# Reading the interface between a minibinder and ADP-ribosylation/crystallin J1

The target, ADP-ribosylation/crystallin J1 from Hymenobacter (possibly a single domain of it): MRHEPSALLLYWPVDQQELDLIAASGWLEFPPRLPEQPSFCPMLQEAYAAQLARSWDNAGAGVAYVLRFAVDAEYAACFPVRSSIGGLEQQSFCVPAEELPDFNQQLLGQIEIVAMVEVA

The starting minibinder, 72 residues long: NLNYRKMSRRETRRYLRSFAPPFSALVSKKDFDRLVEEFLDENPEELTAPEWFYLFLELFVKWYKKKKAAQK

Co-folded model of the target and the binder:
Amino acid sequence: MRHEPSALLLYWPVDQQELDLIAASGWLEFPPRLPEQPSFCPMLQEAYAAQLARSWDNAGAGVAYVLRFAVDAEYAACFPVRSSIGGLEQQSFCVPAEELPDFNQQLLGQIEIVAMVEVA
Amino acid sequence: NLNYRKMSRRETRRYLRSFAPPFSALVSKKDFDRLVEEFLDENPEELTAPEWFYLFLELFVKWYKKKKAAQK
Repeated sequence: MRHEPSALLLYWPVDQQELDLIAASGWLEFPPRLPEQPSFCPMLQEAYAAQLARSWDNAGAGVAYVLRFAVDAEYAACFPVRSSIGGLEQQSFCVPAEELPDFNQQLLGQIEIVAMVEVA
Repeated sequence: NLNYRKMSRRETRRYLRSFAPPFSALVSKKDFDRLVEEFLDENPEELTAPEWFYLFLELFVKWYKKKKAAQK
């Protein structure tokens, strides 16, 4: 019997285009990174993700989305958590782009929208 | 590939109601189901799944902004 896993909650801001791809996956997967993007680095704080989304300059588009998702905590322990300049309030977790297919298989449940923010 | 076809009202309801879990942090299930029926009533034209996804988001964002404004 599988015991209840510990889950790590992570947050990722997206525009409409990336949201469309996530929805097309059934809310189960993040899309592949572009060739120039070496990693996928979601945040540990909702507020951090929301701050980044609000800072996007997107003339005419208007709305960004903050997503929340869970991963198995034992799997996540294989990757370091890094703090940015904001310290403990601005932490991220980075997955190399080539590992994203395996990372997607470790998602627990569906990806959720937790905020819709207007973009400055 | 262009395999999308226009969905009936019943197919559209099923499709839109599948969004209840990913939206559950923003709206209760009861209110979500009510919104789906309102959106279907307001938009009786049959559309494809991608067209309805875009329309649903547009309508939901408008509803959500109105809800937040009413809460101050």

The site combined a target helix bearing Gln16, Leu19, Asp20 and Ala23, loop residues Trp27, Gln110 and Ile111, and strands carrying Val63, Tyr65 and the stretch from Glu112 to Glu118. The binder's first helix lay against Trp27 and the strand around Ile113, while its third helix reached from the target helix to Glu118. All structures here, and every reported rise, fall or lack of change in binding, were estimated computationally rather than measured.

## The binder against Trp27 and Ile113

The first variant, P22R+A25D, altered the binder's first helix. Pro22 had rested on the target's Trp27 and shared a backbone hydrogen bond with Ile113, while Ala25 had touched the target's Val114. Computed binding went down sharply, and no reliable complex could be modelled. Charged side chains may have suited these nonpolar contacts poorly, though neither mutation was tested alone.

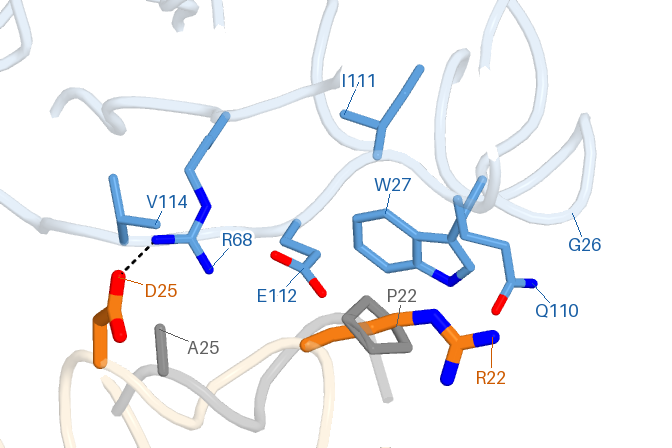
P22R+A25D near target Trp27, Gln110 and Val114, with old side chains in gray, new ones in orange and target residues in blue. In every panel, a dashed line is a polar contact in that particular model; some don't hold up in repeat predictions, and the text doesn't count them.

F23W+L57Y enlarged two residues of the starting binder: Phe23, which lay against the target's Trp27, Ile113 and Met116, and Leu57, which met the target's Leu19. The pair was expected to hurt greatly. The binder's placement became uncertain, perhaps because one or both larger rings crowded the interface.

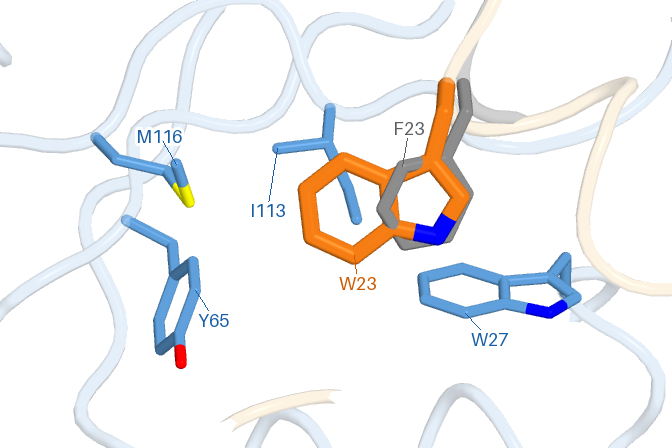
F23W beside target Trp27, Tyr65, Ile113 and Met116.

F23V exchanged that same phenylalanine, with its contacts to Trp27, Ile113 and Met116, for a small branched side chain. Computed binding went down. With no dependable model of the complex, the reason remained a guess, but valine may have been too short to span the patch.

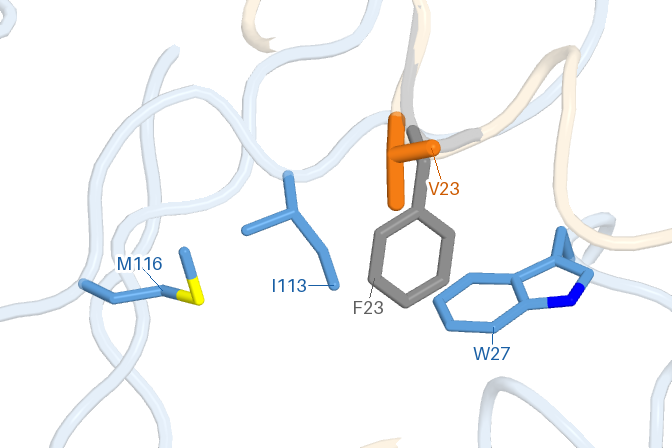
F23V beside target Trp27, Ile113 and Met116.

P22N, again made in the starting design, put an amide in place of the proline that touched Trp27 and bonded to Ile113. Computed binding went up substantially, making this the best design so far. Asn22 kept both contacts and added hydrogen bonds to the target's Trp27, Gln110 and the backbone of Ile111. The binder's Phe19 also settled against Trp27. An amide can both donate and accept hydrogen bonds, which probably suited the polar groups along these loops.

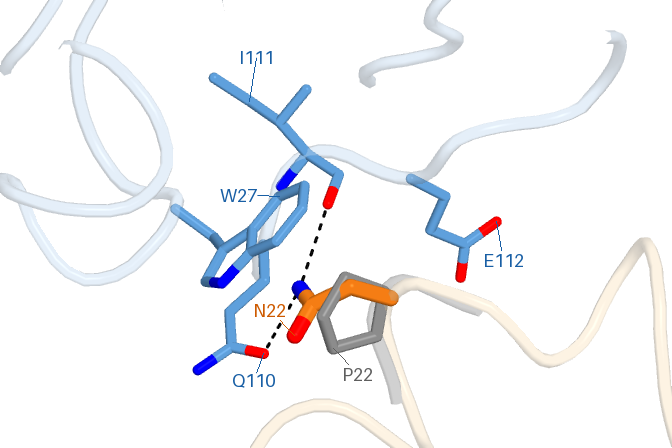
P22N among target Trp27, Gln110, Ile111 and Glu112.

## Along the binder's third helix

F53Y added a hydroxyl to the binder's Phe53, whose ring now covered the target's Leu19, Asp20, Ala23 and Trp27. Computed binding was essentially unchanged, and the mutation was not kept. Tyr53 and its binder neighbour Tyr54 hydrogen-bonded to Asp20, but the ring at 53 left Leu19 and Trp27, and other packing nearby was lost. The polar gains may have roughly offset those losses.

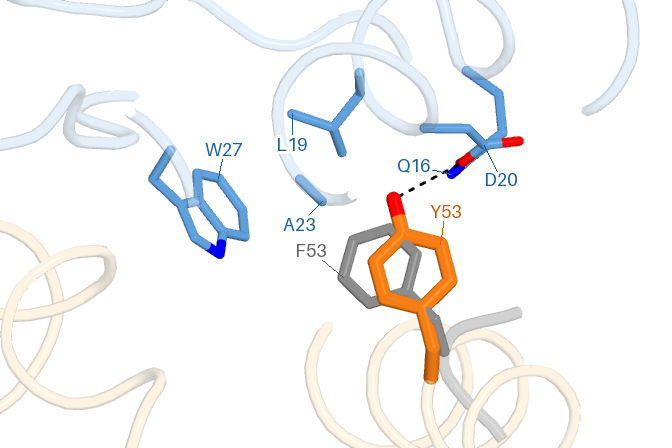
F53Y facing target Leu19, Asp20, Ala23 and Trp27.

In L57M, the binder leucine that touched the target's Leu19 became methionine. This was expected to help, and it was carried forward with P22N. Met57 still met Leu19 and also reached the target's Gln16 and Tyr65. Its longer, flexible side chain seemed able to bridge the target's helix and strand while remaining largely nonpolar.

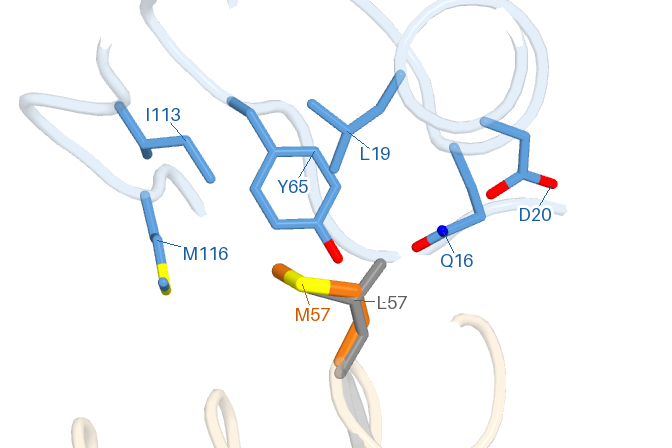
L57M near target Gln16, Leu19 and Tyr65.

F60L trimmed the binder's Phe60, which leaned on the target's Met116. A large drop in computed binding followed. Leu60 only grazed Met116, and the binder's Asn22 lost its hydrogen bond to Trp27. The ring may have supplied useful bulk at the interface or within the binder, since these modest contact changes hardly accounted for so large an effect.

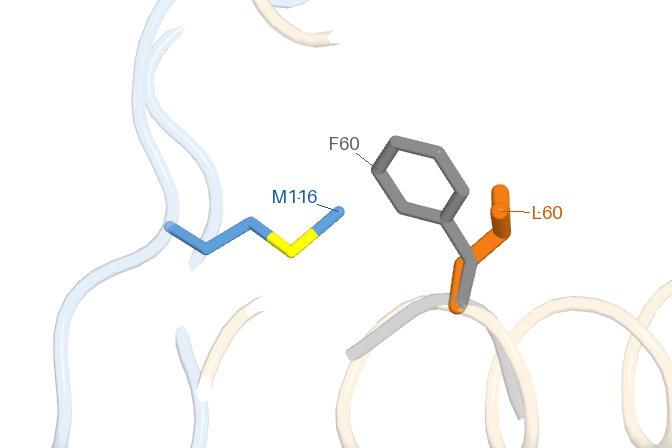
F60L next to target Met116.

## The binder's first helix, on and off the interface

T12K placed a positive charge at the binder's Thr12, which had no persistent contact with the target. The mutation was expected to hurt. Lys12 made no lasting contact either, so the interface offered no explanation.

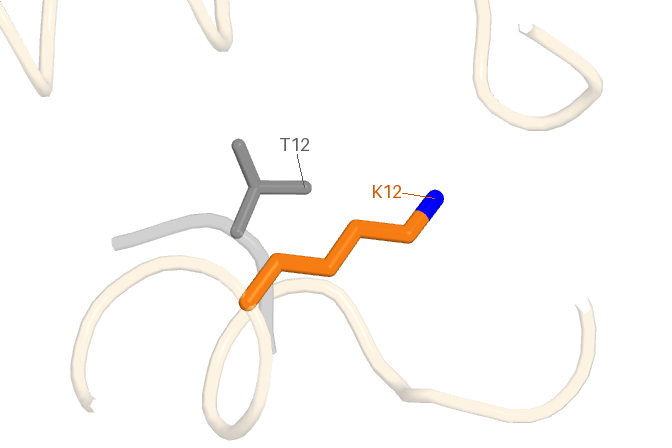
T12K, with no target residue near enough to be drawn.

N22W replaced the binder asparagine that hydrogen-bonded to the target's Trp27, Gln110, Ile111 and Ile113. Computed binding fell steeply, and the binder could no longer be placed with confidence. Tryptophan lacks the side-chain amide and was probably too bulky for this spot, so Asn22 stayed.

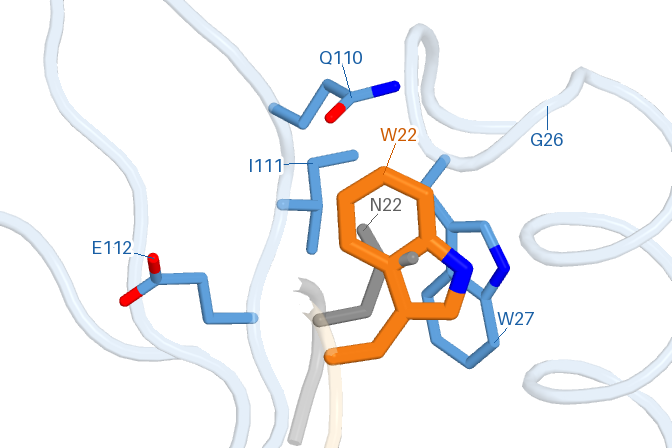
N22W among target Trp27, Gln110 and Ile111.

## Around Glu118 and Asp20

K65V removed the charge from the binder's Lys65, which lay against the target's Glu118 and formed a salt bridge with it. Computed binding went down, and lysine was retained. Val65 had no stable partner on the target. Elsewhere, the binder's Asn22 lost its hydrogen bond to Trp27 and Met57 lost touch with Gln16, so the cost in this design may have reflected wider loosening as well as the missing charge pair.

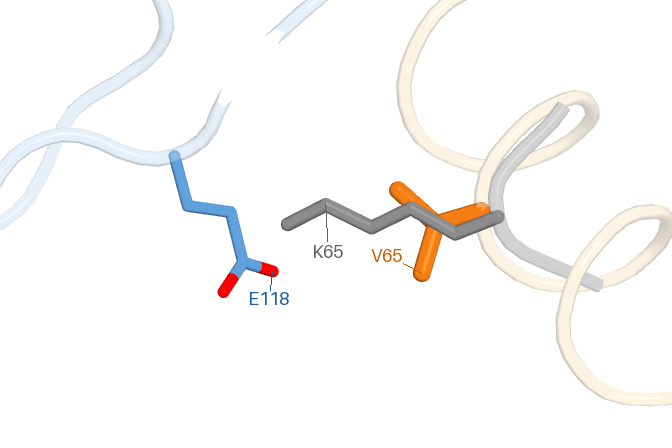
K65V opposite target Glu118.

W52A+Y54R changed two aromatic residues in the binder's third helix. Trp52 had no regular contact with the target, while Tyr54 touched its Gln16. Computed binding went up, and both mutations joined P22N and L57M in the best design so far. Arg54 kept the Gln16 contact and formed a salt bridge with the target's Asp20, whereas Ala52 stayed off the interface. The charge pairing was a plausible cause, but the mutations were never separated. The gain came despite losing the Asn22 hydrogen bond to Trp27 and the Phe60 contact with Met116, suggesting that neither was indispensable.

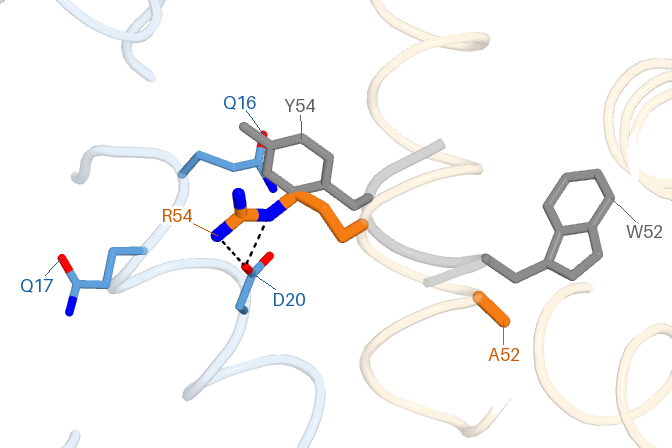
W52A+Y54R with target Gln16, Gln17 and Asp20.

## Around Leu19 and Ala23

F53G stripped away the binder ring that spanned the target's Leu19, Asp20, Ala23 and Trp27. This variant was expected to hurt binding severely. Gly53 held no steady contact, and the binder's Leu26, Arg54 and Val61 lost their packing against Val114, Gln16 and Tyr65, respectively. The ring probably helped seat both helices, and glycine's flexibility may also have weakened the third helix.

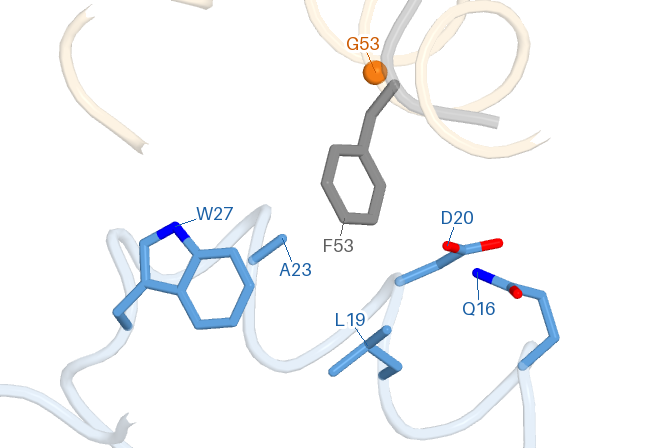
F53G facing target Leu19, Asp20, Ala23 and Trp27.

Y15V shortened the binder's Tyr15, a first-helix residue that only brushed the target's Ala23. Computed binding stayed about level, and the variant was set aside. Val15 made no sustained contact, so that glancing touch had apparently contributed little.

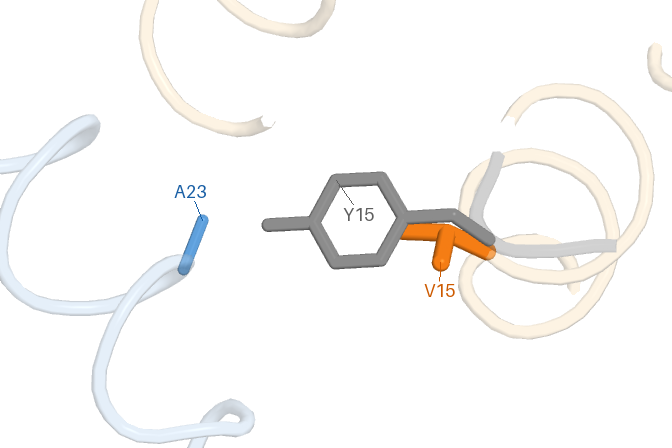
Y15V near target Ala23.

L26F+M57Q altered both contacting helices. The binder's Leu26 had rested on the target's Ile113, Val114 and Ala115, and Met57 on Gln16, Leu19 and Tyr65. Together the mutations sent computed binding far down, leaving no trustworthy bound arrangement. Crowding at the strand or added polarity beside Leu19 could have been responsible.

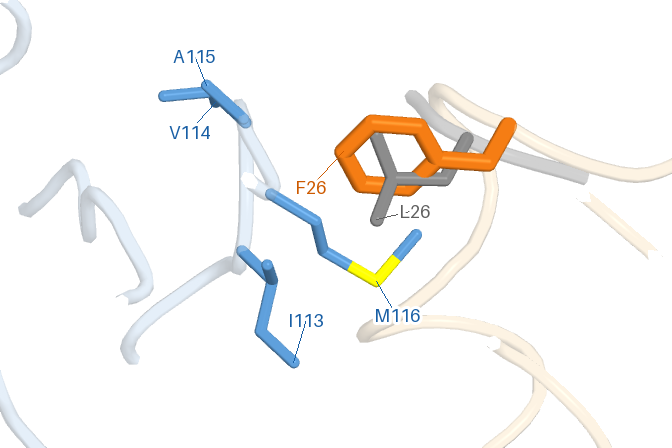
L26F along target Ile113, Val114, Ala115 and Met116.

M57N changed only the methionine bridging Gln16, Leu19 and Tyr65. The swap was expected to hurt, and Met57 remained. Asn57 hydrogen-bonded to the target's Gln16 and Tyr65 but no longer touched Leu19, while the binder's Leu26 and Phe60 regained contact with Met116. Polar groups must give up water to bond at an interface, and here the new bonds probably failed to repay the lost nonpolar packing.

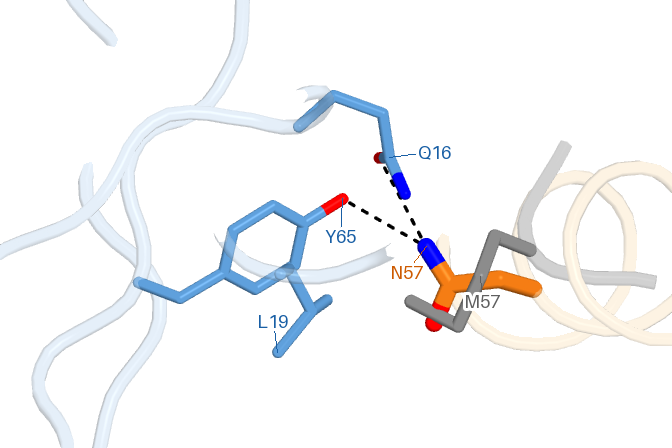
M57N near target Gln16, Leu19 and Tyr65.

## Across the site from Trp27 to Glu118

F19Y+F53I modified two binder rings that touched the target's Trp27, with Phe53 also covering Leu19, Asp20 and Ala23. Computed binding dropped heavily, and the modelling gave no convincing complex. Isoleucine may have been a poor substitute for a broad, flat ring, in keeping with the glycine and tyrosine results at 53, although its effect was not isolated.

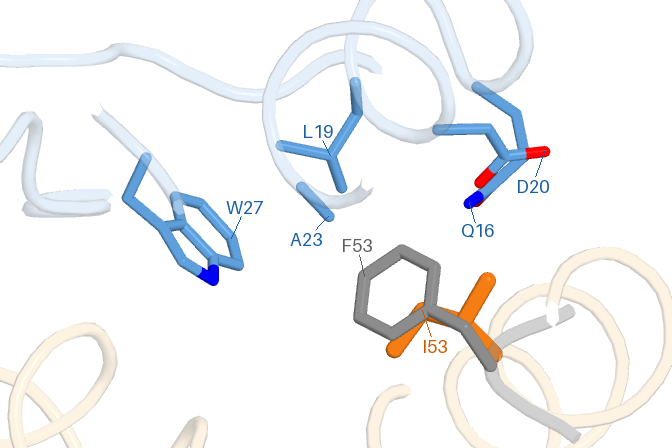
F53I facing target Leu19, Asp20, Ala23 and Trp27.

F19Y+N22I paired the same change at Phe19 with replacement of the binder's Asn22, which touched Trp27 and hydrogen-bonded to Gln110, Ile111 and Ile113. Computed binding went down, so neither mutation was kept. Tyr19 still met Trp27. Ile22 lay against Trp27, Gln110 and Ile113 and preserved the backbone bond to Ile113, but the amide's hydrogen bonds were gone and the binder's Phe23 slipped off Trp27. Losing those bonds was a likely cost, though Tyr19 could have contributed.

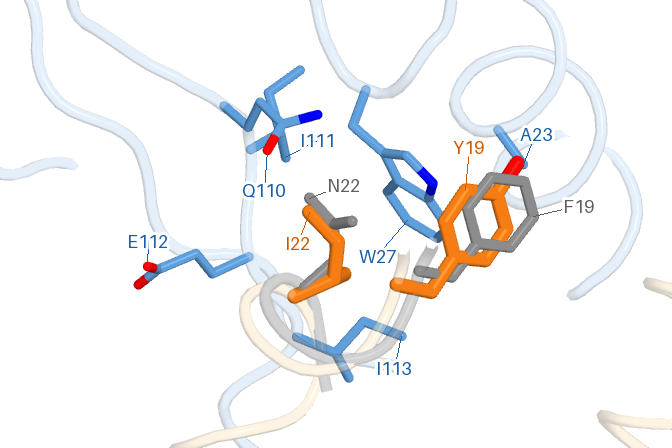
F19Y+N22I with target Trp27, Gln110, Ile111 and Ile113.

K65V was then made in the design carrying W52A+Y54R, where the binder's Lys65 still paired with the target's Glu118. This time computed binding hardly moved, and the mutation was not adopted. Val65 again had no steady target contact, but the binder's Phe60 returned to Met116. That packing may have compensated, or the salt bridge may have mattered less in this background.

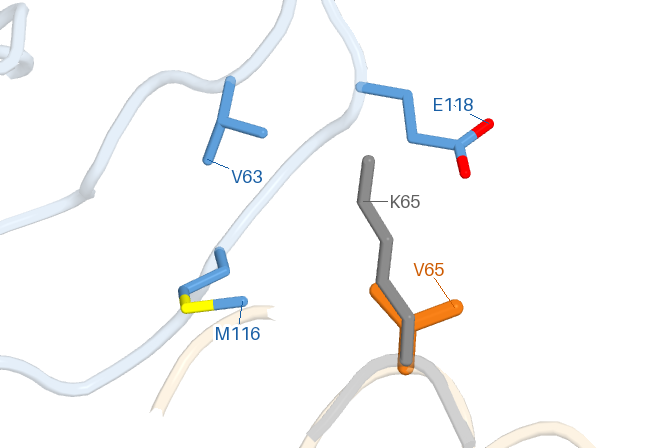
K65V with target Val63, Met116 and Glu118.

## The interface as a whole

The best design overall carried P22N+W52A+Y54R+L57M, and its computed binding was far above that of the start, with a confidently predicted interface.

Its sequence: NLNYRKMSRRETRRYLRSFAPNFSALVSKKDFDRLVEEFLDENPEELTAPEAFRLFMELFVKWYKKKKAAQK

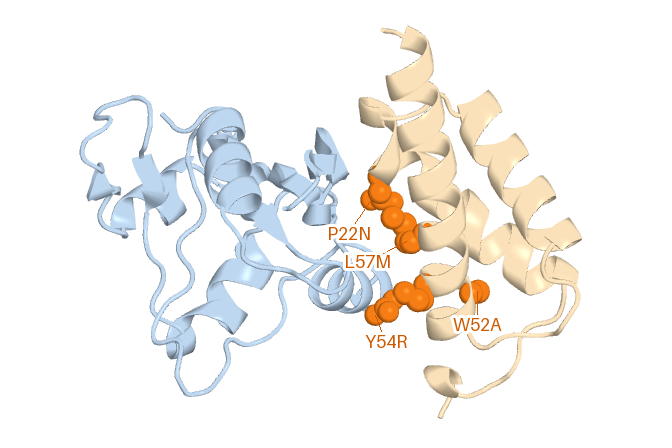
The whole final complex, with the target in pale blue, the binder in pale orange and side chains that differ from the start as orange spheres.

The predictions favored a nonpolar centre with well-matched polar partners around it. On the binder, that meant phenylalanine at 23 against Trp27 and Ile113, an aromatic ring at 53 over the target helix, and flexible methionine at 57 between Leu19 and Tyr65. Ala25, Leu26, Val61 and Tyr64 covered the target strands, and Phe19 flanked Trp27. Phenylalanine was strongly preferred to leucine at 60, even though its target contact came and went.

Among polar positions, the clearest preference was for asparagine at binder position 22, bonding to the target's Gln110 and the backbone of Ile111. Arginine at 54, facing Asp20, was favored together with alanine at 52, while the value of Lys65 opposite Glu118 depended on the rest of the design. The predictions argued against shrinking the rings at 23, 53 or 60, putting a bulky residue at 22, or trading nonpolar packing at 57 for hydrogen bonds.